# Mutating a nanobody against an arsenate reductase family protein

Target, an arsenate reductase family protein: MCVYTFICYGKCSTCQKARRHLEELNVSFVVREIKEENPTVEELKEWCAMSGLPLRKFFNTSGIKYRELELSKKMDSLSDEEKLVLLASDGMLVKRPLLVSEDTVIVGYRSDVYEGLK

Starting nanobody, numbered sequentially along the chain: EVQLVESGGGLVQPGGSLRLSCAASGFNIAIQPMSWVRQAPGKGLEWVATINPLDDYTDYVDSVKGRFTISRDNAKKSLYLQMNSLRAEDTAVYYCAKGHRERLEGLSRGQGTLVTVSS

Backbone model:
Amino acid sequence: MCVYTFICYGKCSTCQKARRHLEELNVSFVVREIKEENPTVEELKEWCAMSGLPLRKFFNTSGIKYRELELSKKMDSLSDEEKLVLLASDGMLVKRPLLVSEDTVIVGYRSDVYEGLK
Amino acid sequence: EVQLVESGGGLVQPGGSLRLSCAASGFNIAIQPMSWVRQAPGKGLEWVATINPLDDYTDYVDSVKGRFTISRDNAKKSLYLQMNSLRAEDTAVYYCAKGHRERLEGLSRGQGTLVTVSS
Repeated sequence: MCVYTFICYGKCSTCQKARRHLEELNVSFVVREIKEENPTVEELKEWCAMSGLPLRKFFNTSGIKYRELELSKKMDSLSDEEKLVLLASDGMLVKRPLLVSEDTVIVGYRSDVYEGLK
Repeated sequence: EVQLVESGGGLVQPGGSLRLSCAASGFNIAIQPMSWVRQAPGKGLEWVATINPLDDYTDYVDSVKGRFTISRDNAKKSLYLQMNSLRAEDTAVYYCAKGHRERLEGLSRGQGTLVTVSS
């Protein structure tokens, strides 16, 4: 009986598609707007540990802020601590949607992955 | 009840290939990171590879990079390890596990699958 937190940007078309998919599957979830309640350093540390992904995979690389900060050029030189501070500084730098529970973190949206939630 | 059943091991000459399979039940492989680990005779467990649901991102221990490929089939609830260019030091019992390198959560409680690389 798992209740997920669906962390999203309401104007993002990918997030809207993911939300509709969760509703079609009758997955229990609460919505958290990434712009208004951005992930904290502590949350990102735990989600990184849960996922086994490198922190660079949590960055929204197609986002305007990512390009303005020229992070593609800097990524290899950033420490994990620096990456965490950047991600926590602005929710629009974080890849969305995120679907999170006590034992699961799903980064981004793939329909074949979401079908596994049924 | 989480169950992981490995198969595909055997005796192979150095330079040879084997494909290992892991049948998963009791949880959904599609939403979890999944790993292969191995235990050589008289040694501790060694993490080998992980596959992650995000774009099927994979990671490998350095000693197998370029030779082993982890993959999965979500529809068949199966995890695979293609092992090429096998070496004697790859001899081990191989297990699949739920989780990743730093957070392995459920090793198979069965026998694993034995890979022996010998001339």

All structures and outcomes below are computed predictions, and none has been verified by measurement.

## 1. Mutant N28H+Q32N+N52V

True or false: N28H+Q32N+N52V would cost the starting nanobody some binding.

Result: False; predicted binding improves, and this mutant becomes the incumbent, the design on which further mutations are made.

In CDR2, Val52 gives up asparagine's hydrogen bond to the target's Ser51 backbone but rests against Gly52 as well as Leu53. In CDR1, His28 touches target Gly116 without the former backbone hydrogen bond, and Asn32 loses the bond to target Thr104. Elsewhere, framework Asn74 gains a hydrogen bond to target Asp112, while binder His100 loses one to target Gly52. No single mutation can be credited from this comparison.

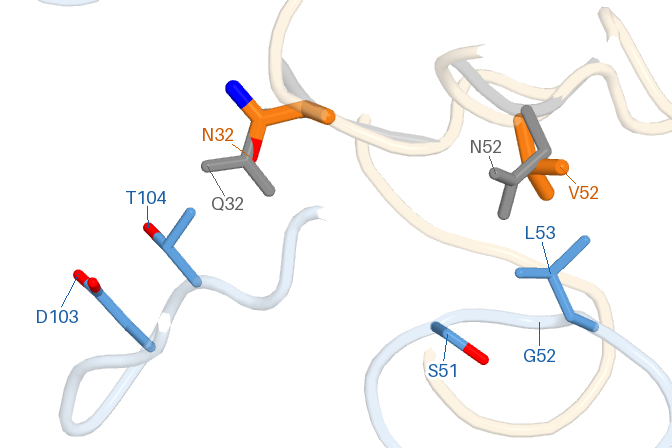
N52V and Q32N, with old side chains in gray, new ones in orange, and target residues including Ser51, Leu53 and Thr104 in blue. Only one of the repeated predictions is pictured each time, with dashes for its possible hydrogen bonds; the text counts only contacts that most of the models share.

## 2. Mutant Y57I

Would Y57I be a step backward?

Result: Yes, predicted binding worsens sharply, so Tyr57 stays.

This CDR2 tyrosine lies against the target's Leu53, Pro54 and Lys57. With isoleucine, the nanobody cannot be placed reliably, perhaps because a short, branched side chain cannot cover that surface as a flat ring does.

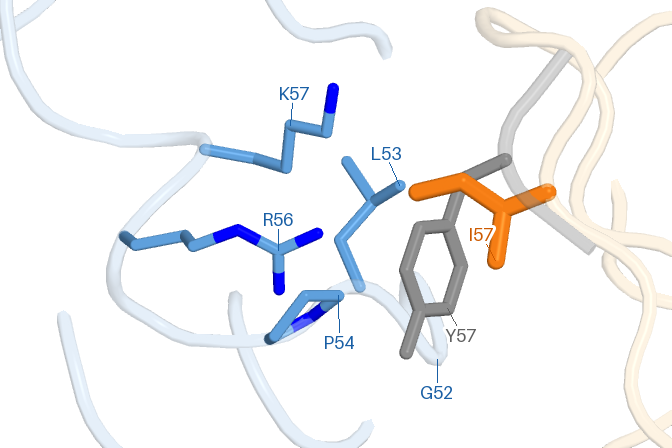
Y57I beside target Leu53, Pro54 and Lys57.

## 3. Mutant L54P

Would you keep L54P or drop it?

Result: Keep it; modelled binding improves, making this the new incumbent.

In the previous incumbent, CDR2's Leu54 touches the target from Ile106 through Arg110, plus Val113. Proline keeps the packing against Ile106, Val107, Gly108 and Val113 and adds a hydrogen bond from its backbone to Arg110, although binder Val52 leaves target Gly52. Proline's ring restricts the backbone and may hold the loop in a shape that suits this site.

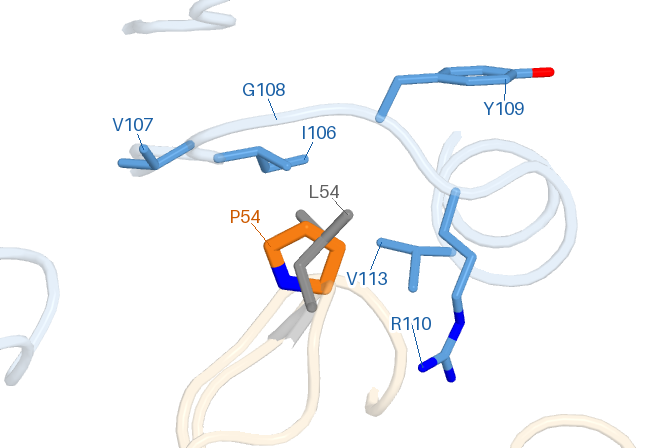
L54P against target Ile106 through Arg110, and Val113.

## 4. Mutant P54Q

Does P54Q strengthen binding?

Result: No, binding is predicted to be much weaker, and the incumbent stands.

Gln54 touches only target Leu53 and Val107, losing most of proline's packing and the hydrogen bond to Arg110. Binder Asn74 also lets go of target Asp112. A flexible, polar side chain seems poorly matched to this largely nonpolar patch.

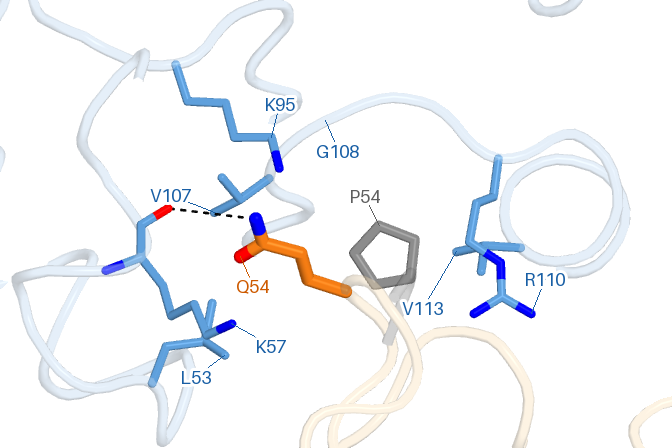
P54Q near target Leu53, Val107, Arg110 and Val113.

## 5. Mutant P54D

Does binding go down after P54D?

Result: Yes, computed binding falls steeply, so Pro54 remains.

Aspartate replaces proline's packing and hydrogen bond with no lasting contact, and binder Val52's return to target Gly52 does not compensate. Burying a charge beside target Ile106 and Val107 is probably costly, even with Arg110 nearby.

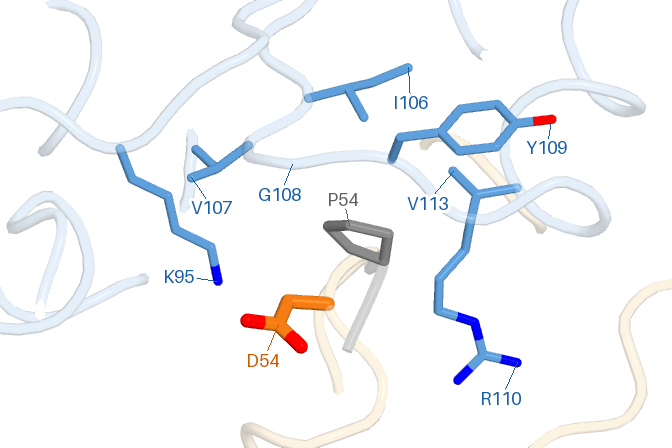
P54D near target Ile106, Val107, Arg110 and Val113.

## 6. Mutant H28S+I31Y+Y57R

What is the net effect of H28S+I31Y+Y57R on the incumbent?

Result: A large net loss in predicted binding; none of these mutations is kept.

In the incumbent, His28 touches target Gly116 and hydrogen-bonds to its backbone, Ile31 nestles among target Ile106, Val113, Gly116 and Leu117, and Tyr57 covers target Leu53, Pro54 and Lys57. The mutant has no dependable bound structure. Tyrosine may crowd the space that isoleucine fills, and arginine may repel target Lys57, but the effects cannot be separated.

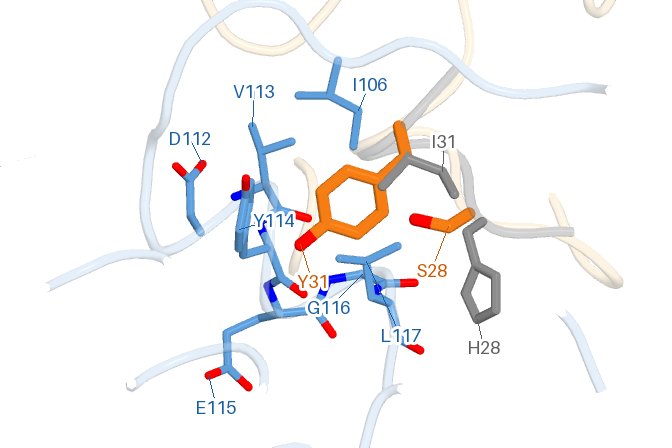
I31Y and H28S laid onto the incumbent's pose, near target Ile106, Val113, Gly116 and Leu117.

## 7. Mutant D55V

True or false: D55V would cost the nanobody some binding.

Result: True, a loss is predicted, and Asp55 stays.

This CDR2 aspartate forms a salt bridge with target Lys95. Valine has no charge to offer and only grazes target Arg110, so the missing ion pair is the likely cause.

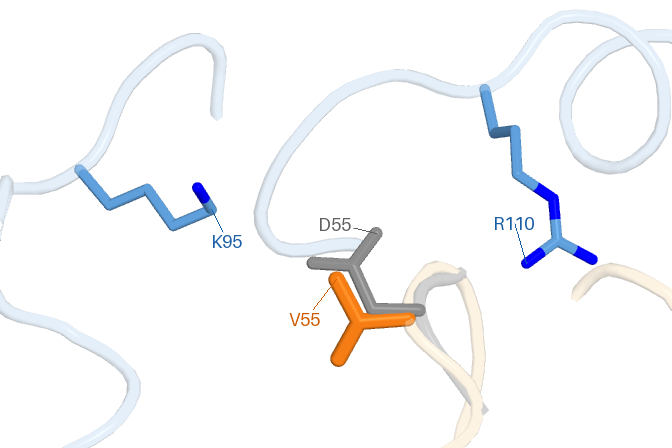
D55V with target Lys95 and Arg110.

## 8. Mutant I31F+P53K+P54D

Would I31F+P53K+P54D set the nanobody back?

Result: Yes, expected binding is far worse, and the incumbent holds.

Binder Ile31, Pro53 and Pro54 all press on target Val113, and replacing them leaves the nanobody's placement uncertain. P54D is already damaging alone, so the effects of the bulkier Phe31 and the charged Lys53 remain unknown.

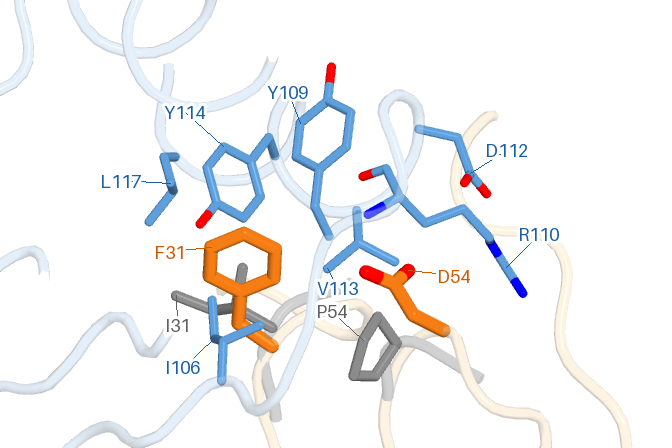
I31F and P54D superimposed on the incumbent's pose, near target Ile106, Arg110 and Val113.

## 9. Mutant A30S+D56G+R103L

Would you keep A30S+D56G+R103L or drop it?

Result: Drop it; predicted binding suffers badly.

In CDR1, Ala30 merely brushes the target, whereas Ser30 rests on Val113 and hydrogen-bonds to the backbones of Val113 and Gly116. Binder Pro54 also gains packing against target Arg110. However, CDR2's Asp56 had a salt bridge to target Arg110, and CDR3's Arg103 had one to target Glu46, plus packing on Ala49 and Met50. Neither replacement holds a contact, and these losses probably outweigh the gains.

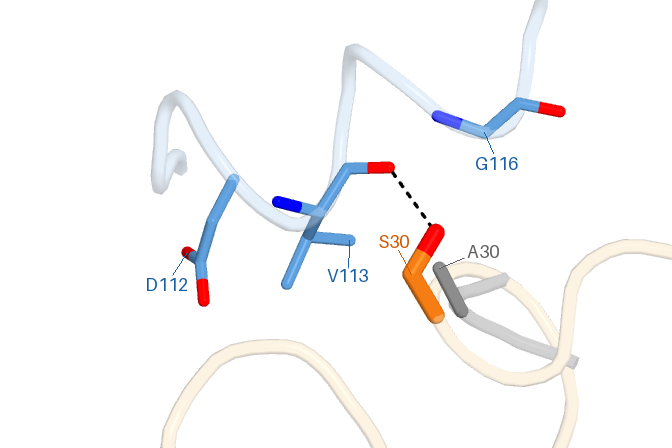
A30S beside target Asp112, Val113 and Gly116.

## 10. Mutant Y57F

Does Y57F strengthen binding?

Result: No, modelled binding stays about the same, and the incumbent keeps Tyr57.

Phenylalanine lies against the same target residues, Leu53, Pro54 and Lys57. This suggests that the aromatic ring does the work and tyrosine's hydroxyl adds little.

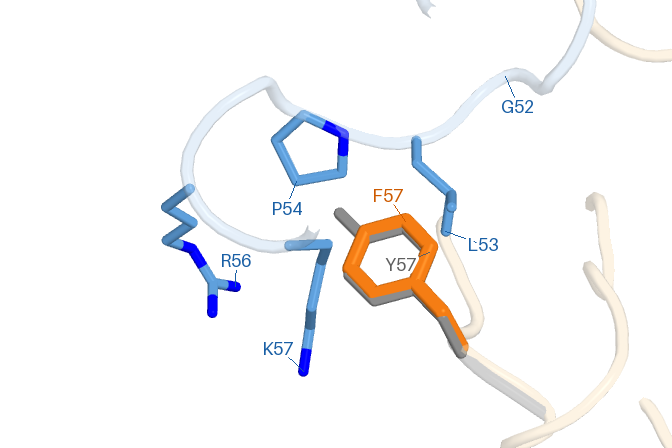
Y57F against target Leu53, Pro54 and Lys57.

## 11. Mutant H28N

Does binding fall when H28N restores the starting residue?

Result: Yes, predicted binding falls a long way, so His28 stays.

Both residues touch target Gly116 and hydrogen-bond to its backbone. The mutant even adds packing between binder Val52 and target Gly52, and a hydrogen bond from binder His100 to the target's Met50 backbone. Histidine appears to matter in this incumbent, but the contacts do not explain why.

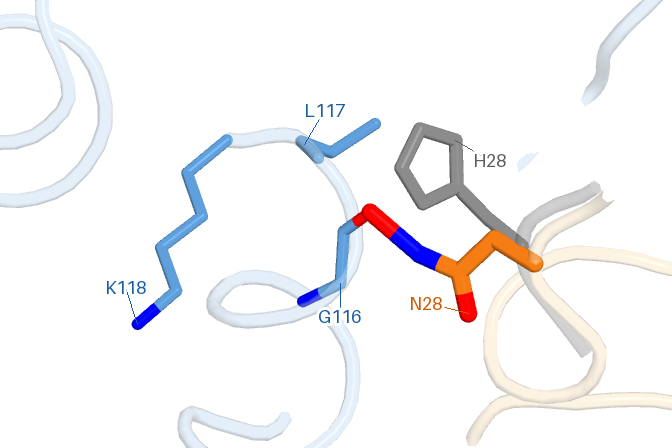
H28N beside target Gly116, Leu117 and Lys118.

## 12. Mutant Y57L

What is the net effect of Y57L?

Result: A heavy loss in computed binding, leaving the incumbent unchanged.

Like isoleucine, leucine yields no trustworthy complex. Since phenylalanine is tolerated, the surface formed by target Leu53, Pro54 and Lys57 seems to need a broad aromatic face, beyond simple hydrophobicity.

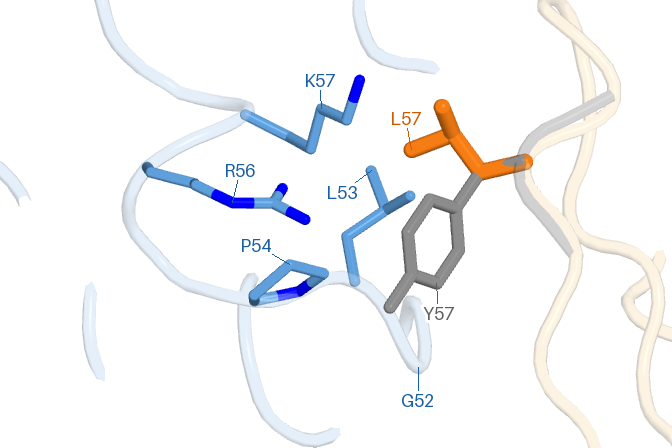
Y57L laid onto the incumbent's pose, near target Leu53, Pro54 and Lys57.

## 13. Mutant H100M

True or false: H100M would cost the nanobody binding.

Result: True, the predicted loss is large, and His100 is retained.

This CDR3 histidine hydrogen-bonds to the target's Ala49 backbone and sits against Gly52. With methionine, no convincing binding arrangement emerges. Its flexible side chain cannot donate a hydrogen bond, which may matter at the end of this target helix.

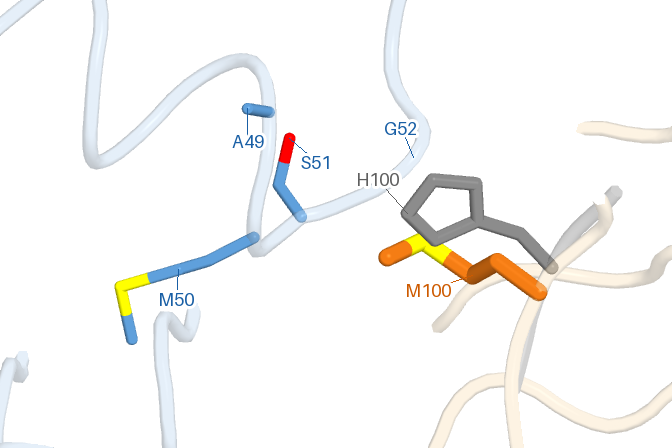
H100M beside target Ala49 through Gly52.

## 14. Mutant P54N+D56G+R103L

Would P54N+D56G+R103L be a step backward?

Result: Yes, a long step back in predicted binding; the incumbent stands.

Like glutamine before it, Asn54 reaches only target Leu53 and Val107. Gly56 and Leu103 forfeit the salt bridges to target Arg110 and Glu46, while binder Val52 regains target Gly52. Each mutation removes contacts, so all may share the blame.

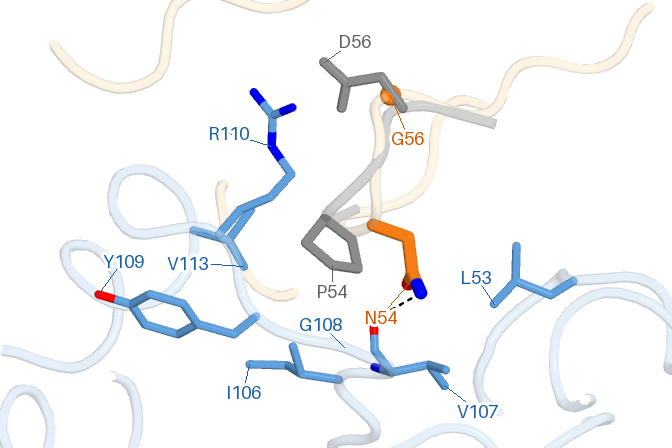
P54N and D56G near target Leu53, Val107 and Arg110.

## 15. Mutant I31K+V52P+R103T

Should I31K+V52P+R103T be kept or dropped?

Result: Drop it; modelled binding suffers severely.

The mutant finds no reliable position on the target. Lys31 would bring a charge into isoleucine's nonpolar site, Pro52 could distort CDR2 where valine meets target Leu53, and Thr103 cannot replace arginine's salt bridge to target Glu46. Any of these could be responsible.

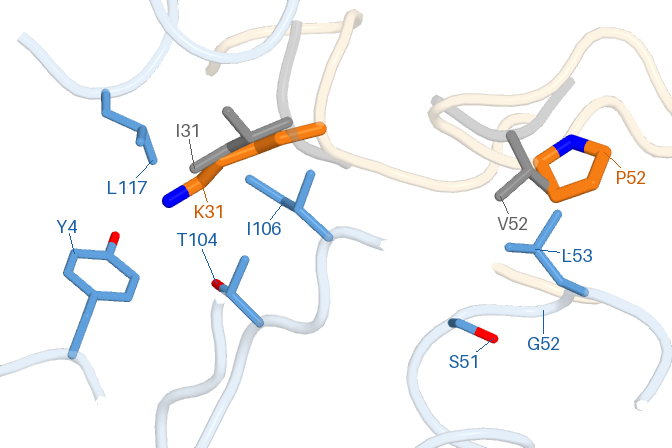
I31K and V52P near target Leu53, Ile106 and Leu117.

## 16. Mutant R103L

Does R103L alone strengthen binding?

Result: No, binding is expected to weaken, so Arg103 stays.

Leucine loses the salt bridge to target Glu46 and only skims Ala49 and Met50, suggesting that arginine's charge and reach both help. The decline is milder than in mutants 9 and 14, so their other mutations probably add harm.

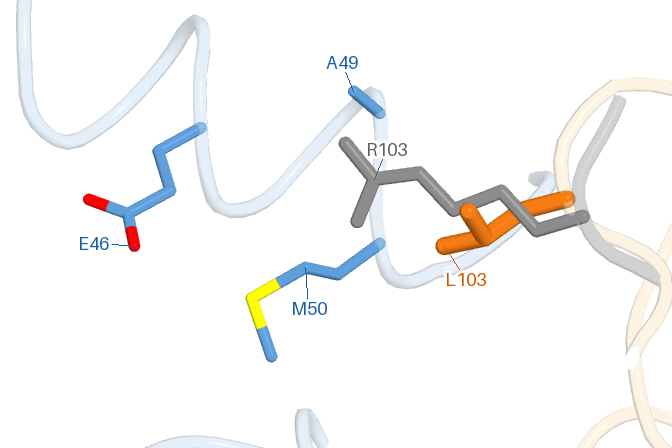
R103L beside target Glu46, Ala49 and Met50.

## What this target wants from a binder

The best design is mutant 3, which carries N28H+Q32N+N52V+L54P and is predicted to bind far better than the start, with a confidently modelled interface.

Its sequence: EVQLVESGGGLVQPGGSLRLSCAASGFHIAINPMSWVRQAPGKGLEWVATIVPPDDYTDYVDSVKGRFTISRDNAKKSLYLQMNSLRAEDTAVYYCAKGHRERLEGLSRGQGTLVTVSS

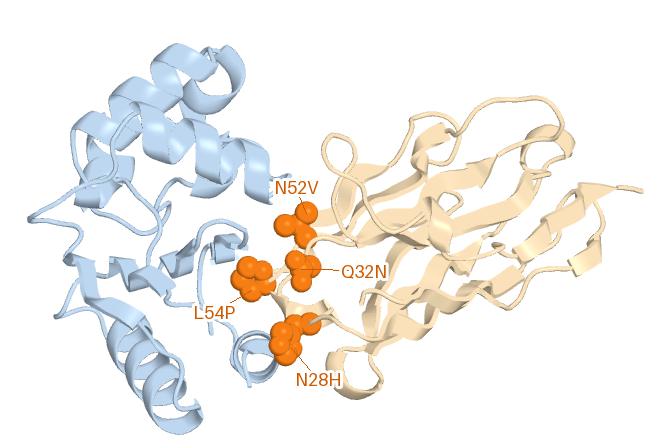
The final complex, with the target in pale blue, the binder in pale orange, and side chains that differ from the start as orange spheres.

The predictions favor compact, nonpolar binder residues against target Ile106, Val107 and Val113, above all Pro54. Binder Ile31 and Pro53 share that patch, and Val52 meets target Leu53, though these are changed only in combination. Over target Leu53, Pro54 and Lys57, the preference is for tyrosine or phenylalanine at binder position 57.

Around this packing, the predictions favor binder His28 and His100 against the target's backbone, and salt bridges from binder Asp55, Asp56 and Arg103 to target Lys95, Arg110 and Glu46, respectively, although Asp56 is never tested alone. They argue against polar or charged side chains at binder position 54, aliphatic ones at 57, asparagine at 28, methionine at 100, and trading a salt bridge for a nonpolar residue.